Interviewer: An arginine followed by two lysines marks a loop of our target, an RNA-binding S4 domain-containing protein from Bacteroidota.

The target sequence is: MEFQLNGQEYIQLNDLLKVLSLVGTGGEAKIRILEGEVFLNGEVCQVIRKKLREGDVVQLGEMEILISA

The starting antibody Fv is: VH: EVQLVQSGAEVKKPGASVKVSCKASGYTFTDYRIHWVRQAPGQGLEWIGGIIPGYGSTKYRQKFQGRVTMTADTSTSTVYMELSSLRSEDTAVYYCARAKILDDEETVPIYLDVWGQGTLVTVSS VL: DVQVTQSPSSLSASVGDRVTITCRSSQSLTNSDGYTFLSWYLHKPGKAPQLLIYEASNRFSGVPDRFSGSGSGTDFTLTISSLQPEDFATYYCMQHNQFPYTFGQGTKVEIK

Predicted complex (target, then binder):
Amino acid sequence: MEFQLNGQEYIQLNDLLKVLSLVGTGGEAKIRILEGEVFLNGEVCQVIRKKLREGDVVQLGEMEILISA
Amino acid sequence: EVQLVQSGAEVKKPGASVKVSCKASGYTFTDYRIHWVRQAPGQGLEWIGGIIPGYGSTKYRQKFQGRVTMTADTSTSTVYMELSSLRSEDTAVYYCARAKILDDEETVPIYLDVWGQGTLVTVSS
Amino acid sequence: DVQVTQSPSSLSASVGDRVTITCRSSQSLTNSDGYTFLSWYLHKPGKAPQLLIYEASNRFSGVPDRFSGSGSGTDFTLTISSLQPEDFATYYCMQHNQFPYTFGQGTKVEIK
């Protein structure tokens, strides 16, 4: 799966999960992140508002998301 | 003054349950996770699990899954840990401790900076 | 699970000695933001553990200058530059990069 920034410099991790409908709410996004379910570039990410930029790869469960321009 | 104050010592029989409280004060309760750590006699520190008080979300070490329940009451700034089906090897001092929630990239990860005084749980027949 | 292993398990030392304790993780604990999810604790019988070092190298508030931490990635060191009478205790490293959080087995520092 791919997420295009479309001129934005970055997207926050919690917002990415909401925009892609991987969670139902912002509260759910925070919980999934804080429980260590999200990986960024192969390492666990527990930072709720982590800025994701072109080239970043986010993993949640079986889903892999490439951030692109 | 930041404090975590735990309930008093407990003596239990095998098969019983114990519920230990941890009351927080002096800080914004929902800015921190609460984790529980124990030390059995002659053993090192063992992480049991933790709770995010504002959401009630929990994570437990697998060996405790099914026997431990952590809850929080934000109106009293108190976290509870209940351990069921007690065995003699559950005899330990149980500690609560707080860990900073990582809101953004500028949040420095300071974990287990404040600890409760400990609660001795003795399981004996 | 991420394993963390301390060395040595125990040591005997005199007041004034330099003490070095190592902690090795089975996985890197340093993230892309440069934060390292490794902390050091001091634990004395009958007392709660105390945070000494957070983020591998930062002294916690009120911790004496003789305590220092170093390392990144997988290899970490706690150094006590000149051991004092109150420093005889058990020391633990803990990784908190991912669940389950894990402690090293502890290093007991005893009076020689």
């Amino acid at each position: 799966m791919e997420f295009q920034l479309n001129g934005q410099e970055y997207i926050q991790l919690n917002d990415l999960l909401k925009v892609l409908s991987l969670v139902g709410t912002g509260g759910e996004a925070k919980i999934r992140i804080l429980e260590g379910e999200v990986f960024l570039n192969g390492e666990v990410c527990q930072v709720i508002r982590k800025k994701l930029r072109e080239g970043d790869v986010v993993q949640l469960g079986e889903m892999e998301i490439l951030i692109s321009a | 003054e930041v404090q975590l104050v735990q309930s008093g010592a407990e003596v239990k029989k095998p098969g019983a349950s114990v519920k230990v409280s941890c009351k927080a004060s002096g800080y914004t309760f929902t800015d921190y996770r609460i984790h529980w750590v124990r030390q059995a006699p002659g053993q090192g520190l063992e992480w049991i699990g933790g709770i995010i008080p504002g959401y009630g979300s929990t994570k437990y070490r697998q060996k405790f899954q099914g026997r431990v329940t952590m809850t929080a009451d934000t109106s009293t700034s108190t976290v509870y840990m209940e351990l069921s089906s007690l065995r003699s090897e559950d005899t330990a001092v149980y500690y609560c401790a707080r860990a900073k929630i990582l809101d953004d990239e500028e949040t420095v990860p300071i974990y287990l900076d404040v600890w409760g005084q400990g609660t001795l749980v003795t399981v004996s027949s | 699970d991420v394993q963390v292993t301390q060395s040595p398990s125990s040591l005997s030392a005199s007041v004034g000695d330099r003490v070095t304790i190592t902690c090795r993780s089975s996985q890197s604990l340093t993230n892309s933001d440069g934060y390292t999810f490794l902390s050091w604790y001091l634990h004395k019988p009958g007392k709660a553990p105390q945070l000494l070092i957070y983020e591998a190298s930062n002294r916690f508030s009120g911790v004496p200058d003789r305590f220092s931490g170093s390392g990144s990635g997988t290899d970490f060191t706690l150094t006590i530059s000149s051991l004092q009478p109150e420093d005889f205790a058990t020391y633990y490293c803990m990784q908190h990069n991912q669940f389950p959080y894990t402690f090293g087995q502890g290093t007991k520092v005893e009076i020689k």

How do they meet?

Designer: The heavy chain, HC, covers that basic loop and a nearby helix, while the light chain, LC, mainly touches the loop. Binder residues carry HC or LC, target residues have no prefix, and numbering is sequential along each chain. Every complex here is modelled, and every outcome computed rather than measured.

Interviewer: The first step is K to R at HC position 59. What happens?

Designer: Predicted affinity is about the same, so the lysine stays. It rests against E35, whereas arginine hydrogen-bonds to that residue's backbone, apparently an even trade.

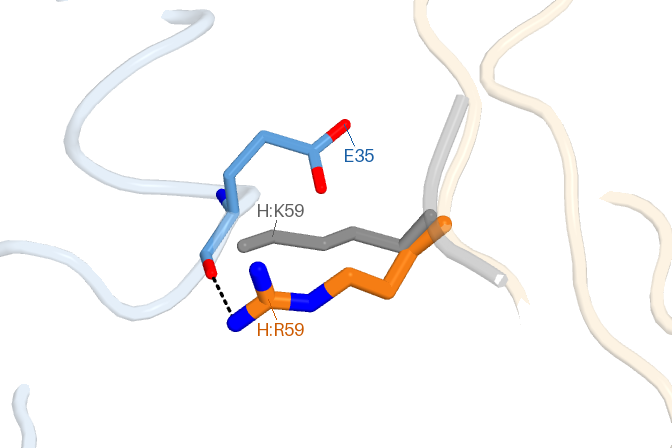
K to R at HC 59 beside E35, with the old side chain gray, the new one orange and target residues blue. In every panel, a dashed line is a polar contact in that particular model; the text follows the consensus of the predictions, so the two can differ.

Interviewer: What about G to E at HC 54 with D to E at HC 103?

Designer: The pair is predicted to bind much more tightly and is carried forward. HC E54 grazes K30, where glycine makes no lasting contact. HC E103 keeps the backbone hydrogen bond and salt bridge with R49, and HC D104 now packs against that arginine. Extra negative charge and longer reach may suit this basic surface, but neither replacement can be credited alone.

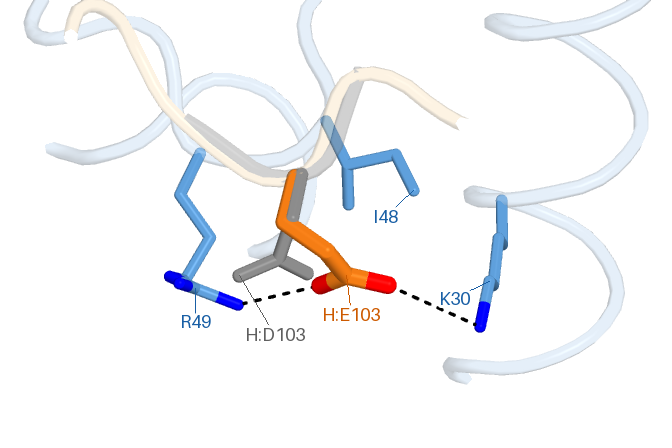
D to E at HC 103, with K30, I48 and R49.

Interviewer: And Y to W at HC 55?

Designer: Predicted affinity is far lower than for the best design so far. Either ring lies against G27, K30 and I31 on the helix, so the contacts don't explain the loss.

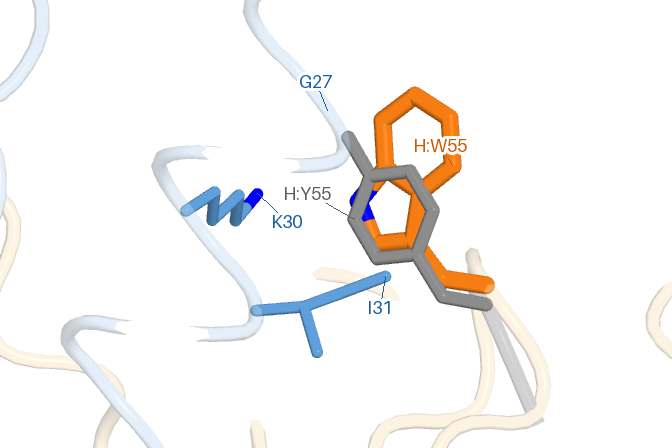
Y to W at HC 55, with G27, K30 and I31.

Interviewer: Suppose K to R at HC 59 comes with N to Y at LC 31?

Designer: That variant is predicted to bind much more weakly. The original residues touch E35 and, lightly, E43, but the new complex cannot be modelled reliably. Since the arginine alone is neutral in the starting design, I suspect the bulky tyrosine.

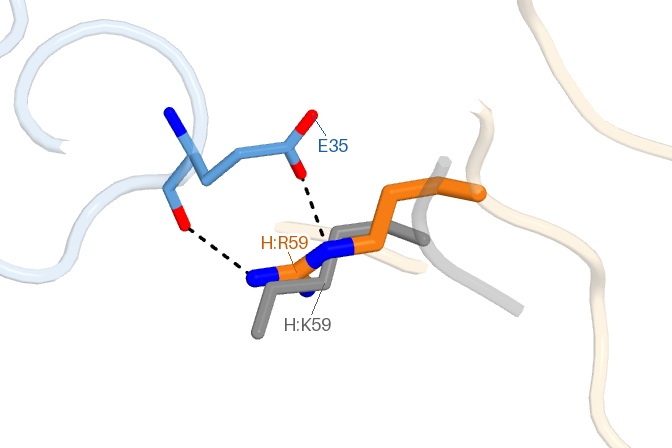
K to R at HC 59, shown with E35.

Interviewer: How about E to D at both HC 103 and HC 105?

Designer: Predicted affinity falls steeply, and no dependable arrangement emerges. HC E103 pairs with R49, while HC E105 lies along K50 and K51, forming a salt bridge to the first and a hydrogen bond to the second's backbone. Aspartate keeps the charge but is a carbon shorter, so reach probably matters at one position or both.

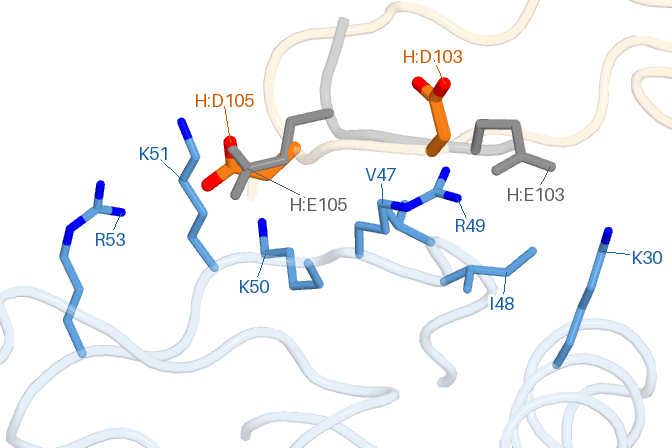
E to D at HC 103 and HC 105, with target residues including R49, K50 and K51.

Interviewer: What does L to K at HC 102 do?

Designer: Much weaker binding is predicted. The leucine sits against V47 and makes a backbone-to-backbone hydrogen bond with I48. With lysine, the binder's placement is uncertain, perhaps because a charge is a poor partner for valine.

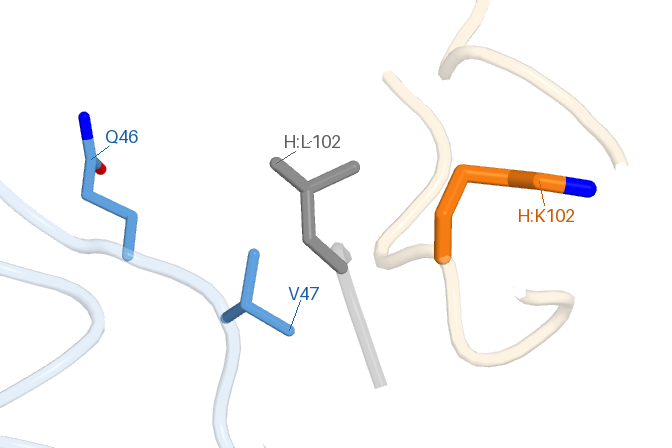
L to K at HC 102, laid onto the earlier design's pose, with Q46 and V47.

Interviewer: Next, Y to K at HC 55 with S to Y at HC 57?

Designer: Predicted affinity is far lower, with no trustworthy geometry for the variant. HC Y55 covers the helix, and HC S57 fits against I31 while hydrogen-bonding to E35. Losing the ring, crowding the serine's spot, or both could be responsible.

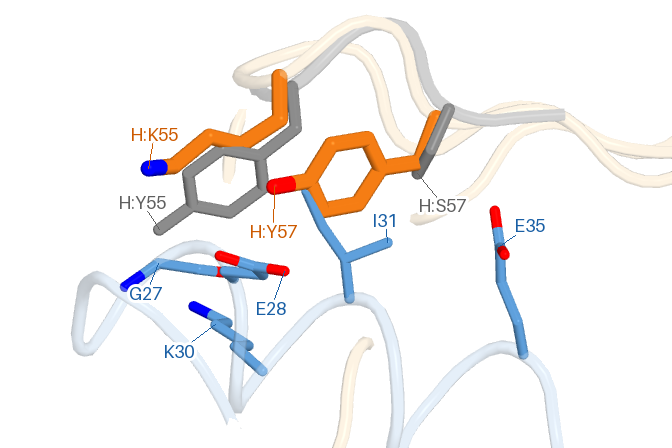
Y to K at HC 55 and S to Y at HC 57, overlaid on the earlier pose near G27, K30, I31 and E35.

Interviewer: And L to E at HC 102?

Designer: It is predicted to bind more weakly. The backbone bond to I48 survives, but the packing on V47 goes, as does that of HC D104 on R49. With both charges disfavored here, the position seems to call for a nonpolar side chain.

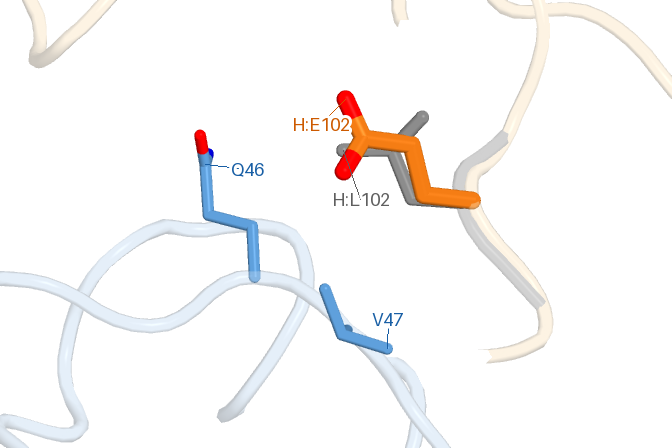
L to E at HC 102, with Q46 and V47.

Interviewer: What comes of E to W at HC 105?

Designer: A large drop in predicted affinity. Tryptophan cannot replace the salt bridge to K50, and its bulk may not fit beside K51. That is inference, since the modelled complex is too uncertain to read.

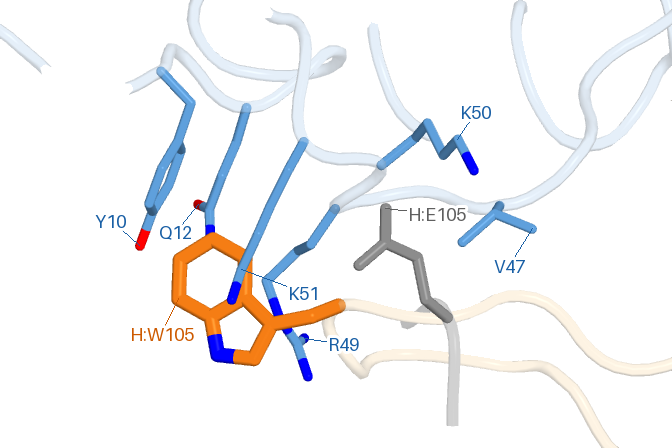
E to W at HC 105, superimposed on the earlier pose near R49, K50 and K51.

Interviewer: Take R to W at HC 33 with I to E at HC 101.

Designer: Together they lower predicted affinity. Both positions still touch L34, but the arginine's hydrogen bonds to Q46 and the L34 backbone disappear. The binder also shifts: HC I52 moves from L34 to K30 and I31, HC Y55 trades I31 for G26, and HC D104 stops packing against R49. Either the lost bonds or a charge beside leucine could contribute.

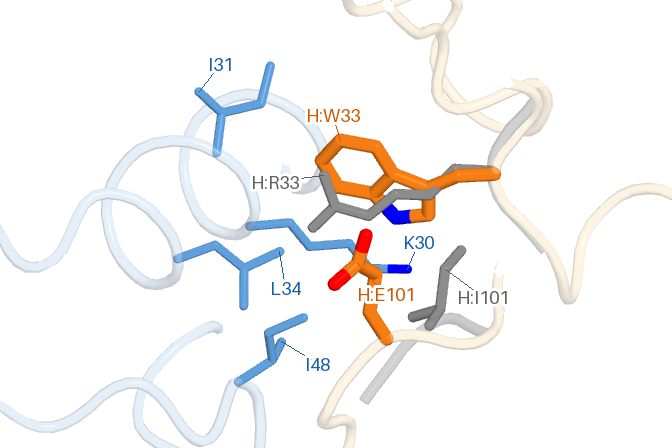
R to W at HC 33 and I to E at HC 101 near K30, I31, L34 and I48, with the old binder laid onto the new pose.

Interviewer: What about S to Y at HC 57 with D to Y at HC 104?

Designer: This one is predicted to bind far more weakly, and its contacts cannot be assigned with confidence. It gives up the small hydrogen-bonding partner of E35 and an acid paired with R49. Both steps containing HC Y57 fare badly, though neither isolates it.

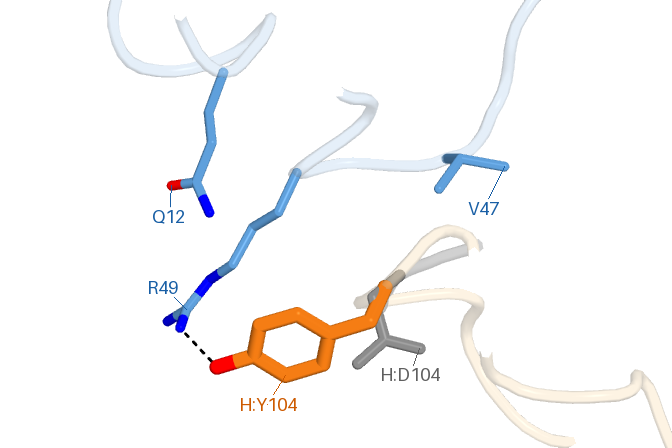
D to Y at HC 104, with Q12, V47 and R49.

Interviewer: And V to R at HC 108?

Designer: Predicted affinity is higher, making this the best design so far. Neither residue holds a steady contact with the target. Elsewhere, HC L102 gains packing on Q46, LC Y35 meets V47, and LC S32 adds a hydrogen bond to E43. The effect looks indirect, possibly through the shape of the third HC binding loop.

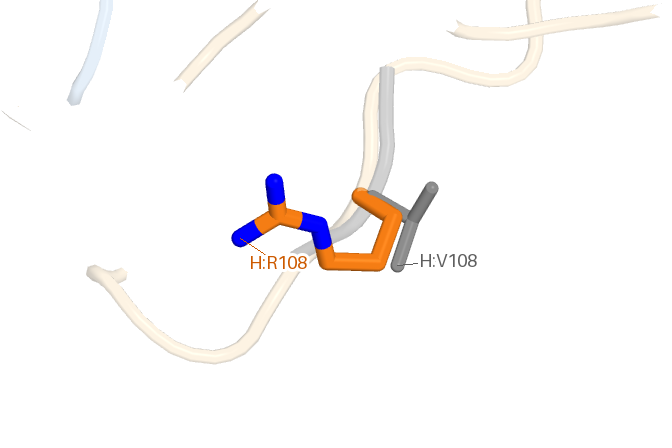
V to R at HC 108, with no target residue close enough to draw.

Interviewer: What follows from T to A at HC 58?

Designer: It is predicted to bind more tightly, and the alanine is kept too. Both residues only brush E35, but HC I52 now packs against I31 and E35. A smaller side chain may let this loop settle closer to the helix.

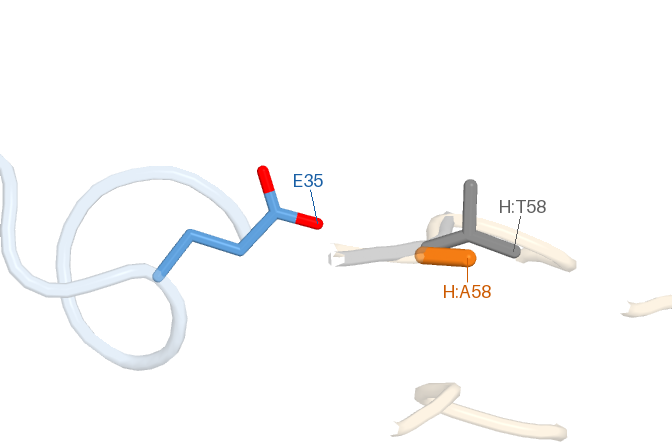
T to A at HC 58, beside E35.

Interviewer: How about Y to A at HC 111 with Q to Y at LC 98?

Designer: Predicted affinity is essentially unchanged, so neither is kept. LC Y98 rests on V44, which glutamine hardly reaches, but Q46 loses its hydrogen bond from HC Y111 and its packing with LC F37. Gain and loss may cancel.

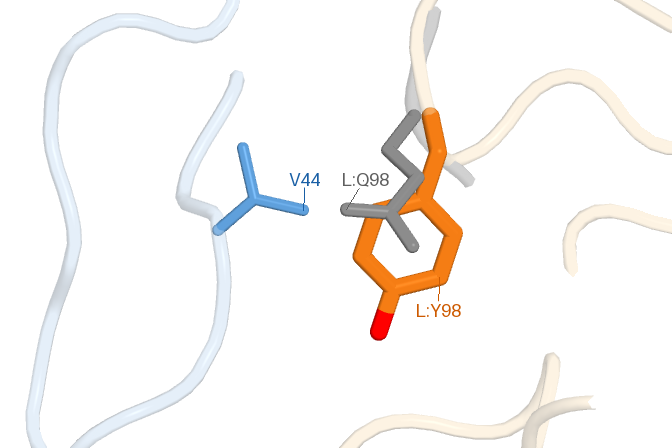
Q to Y at LC 98, beside V44.

Interviewer: And A to S at HC 99?

Designer: Weaker binding is predicted. Neither residue engages the target steadily, yet HC I52 loses I31 and E35, and HC L102 loses Q46. A hydroxyl at the base of the third HC loop may disturb how the binding loops sit.

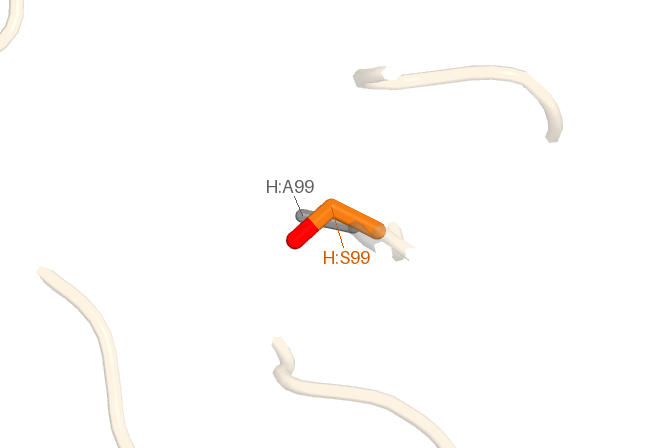
A to S at HC 99, with no target residue near enough to show.

Interviewer: What does F to N at LC 99 do?

Designer: Predicted affinity is much lower. The ring leans on E35, while asparagine finds no stable target partner. HC I52 also loses I31, and Q46 loses its contacts with LC F37 and the LC H96 backbone, suggesting that the ring braces the surrounding interface.

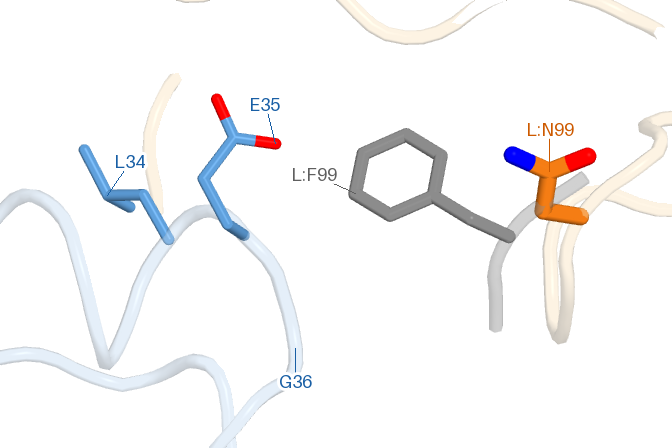
F to N at LC 99, with L34, E35 and G36.

Interviewer: Which design ranks highest overall?

Designer: The one with G to E at position 54, T to A at 58, D to E at 103 and V to R at 108, all in HC. It is predicted to bind far more tightly than the start, with a confidently modelled interface.

Its sequence is: VH: EVQLVQSGAEVKKPGASVKVSCKASGYTFTDYRIHWVRQAPGQGLEWIGGIIPEYGSAKYRQKFQGRVTMTADTSTSTVYMELSSLRSEDTAVYYCARAKILEDEETRPIYLDVWGQGTLVTVSS VL: DVQVTQSPSSLSASVGDRVTITCRSSQSLTNSDGYTFLSWYLHKPGKAPQLLIYEASNRFSGVPDRFSGSGSGTDFTLTISSLQPEDFATYYCMQHNQFPYTFGQGTKVEIK

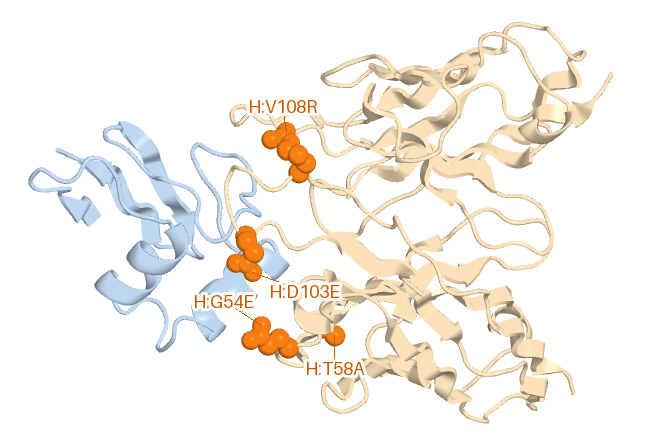
The whole final complex, with the target pale blue, the binder pale orange and side chains that differ from the start as orange spheres.

Interviewer: So what does this target want from a binder?

Designer: The predictions favor long acidic side chains facing its basic residues. In the final model, HC E54 and HC E103 form salt bridges with K30, HC E103 also with R49, and HC E105 with K50. Beside them, nonpolar HC L102 covers Q46 and V47 while its backbone pairs with I48, and HC Y111 and the LC backbone hydrogen-bond to Q46.

On the helix, they favor keeping tyrosine at HC 55 and phenylalanine at LC 99, with HC I52 and HC I101 against L34, and hydrogen bonds from HC R33 and the small HC S57. Behind the interface, they prefer alanine at HC 58 and HC 99, and arginine at HC 108.

They argue against a charge at HC 102, tryptophan at HC 55 or HC 105, and a small polar residue like asparagine at LC 99. Shorter acids at HC 103 and HC 105, and tyrosine at HC 57 or LC 31, also look unfavorable, though that evidence comes only from paired replacements.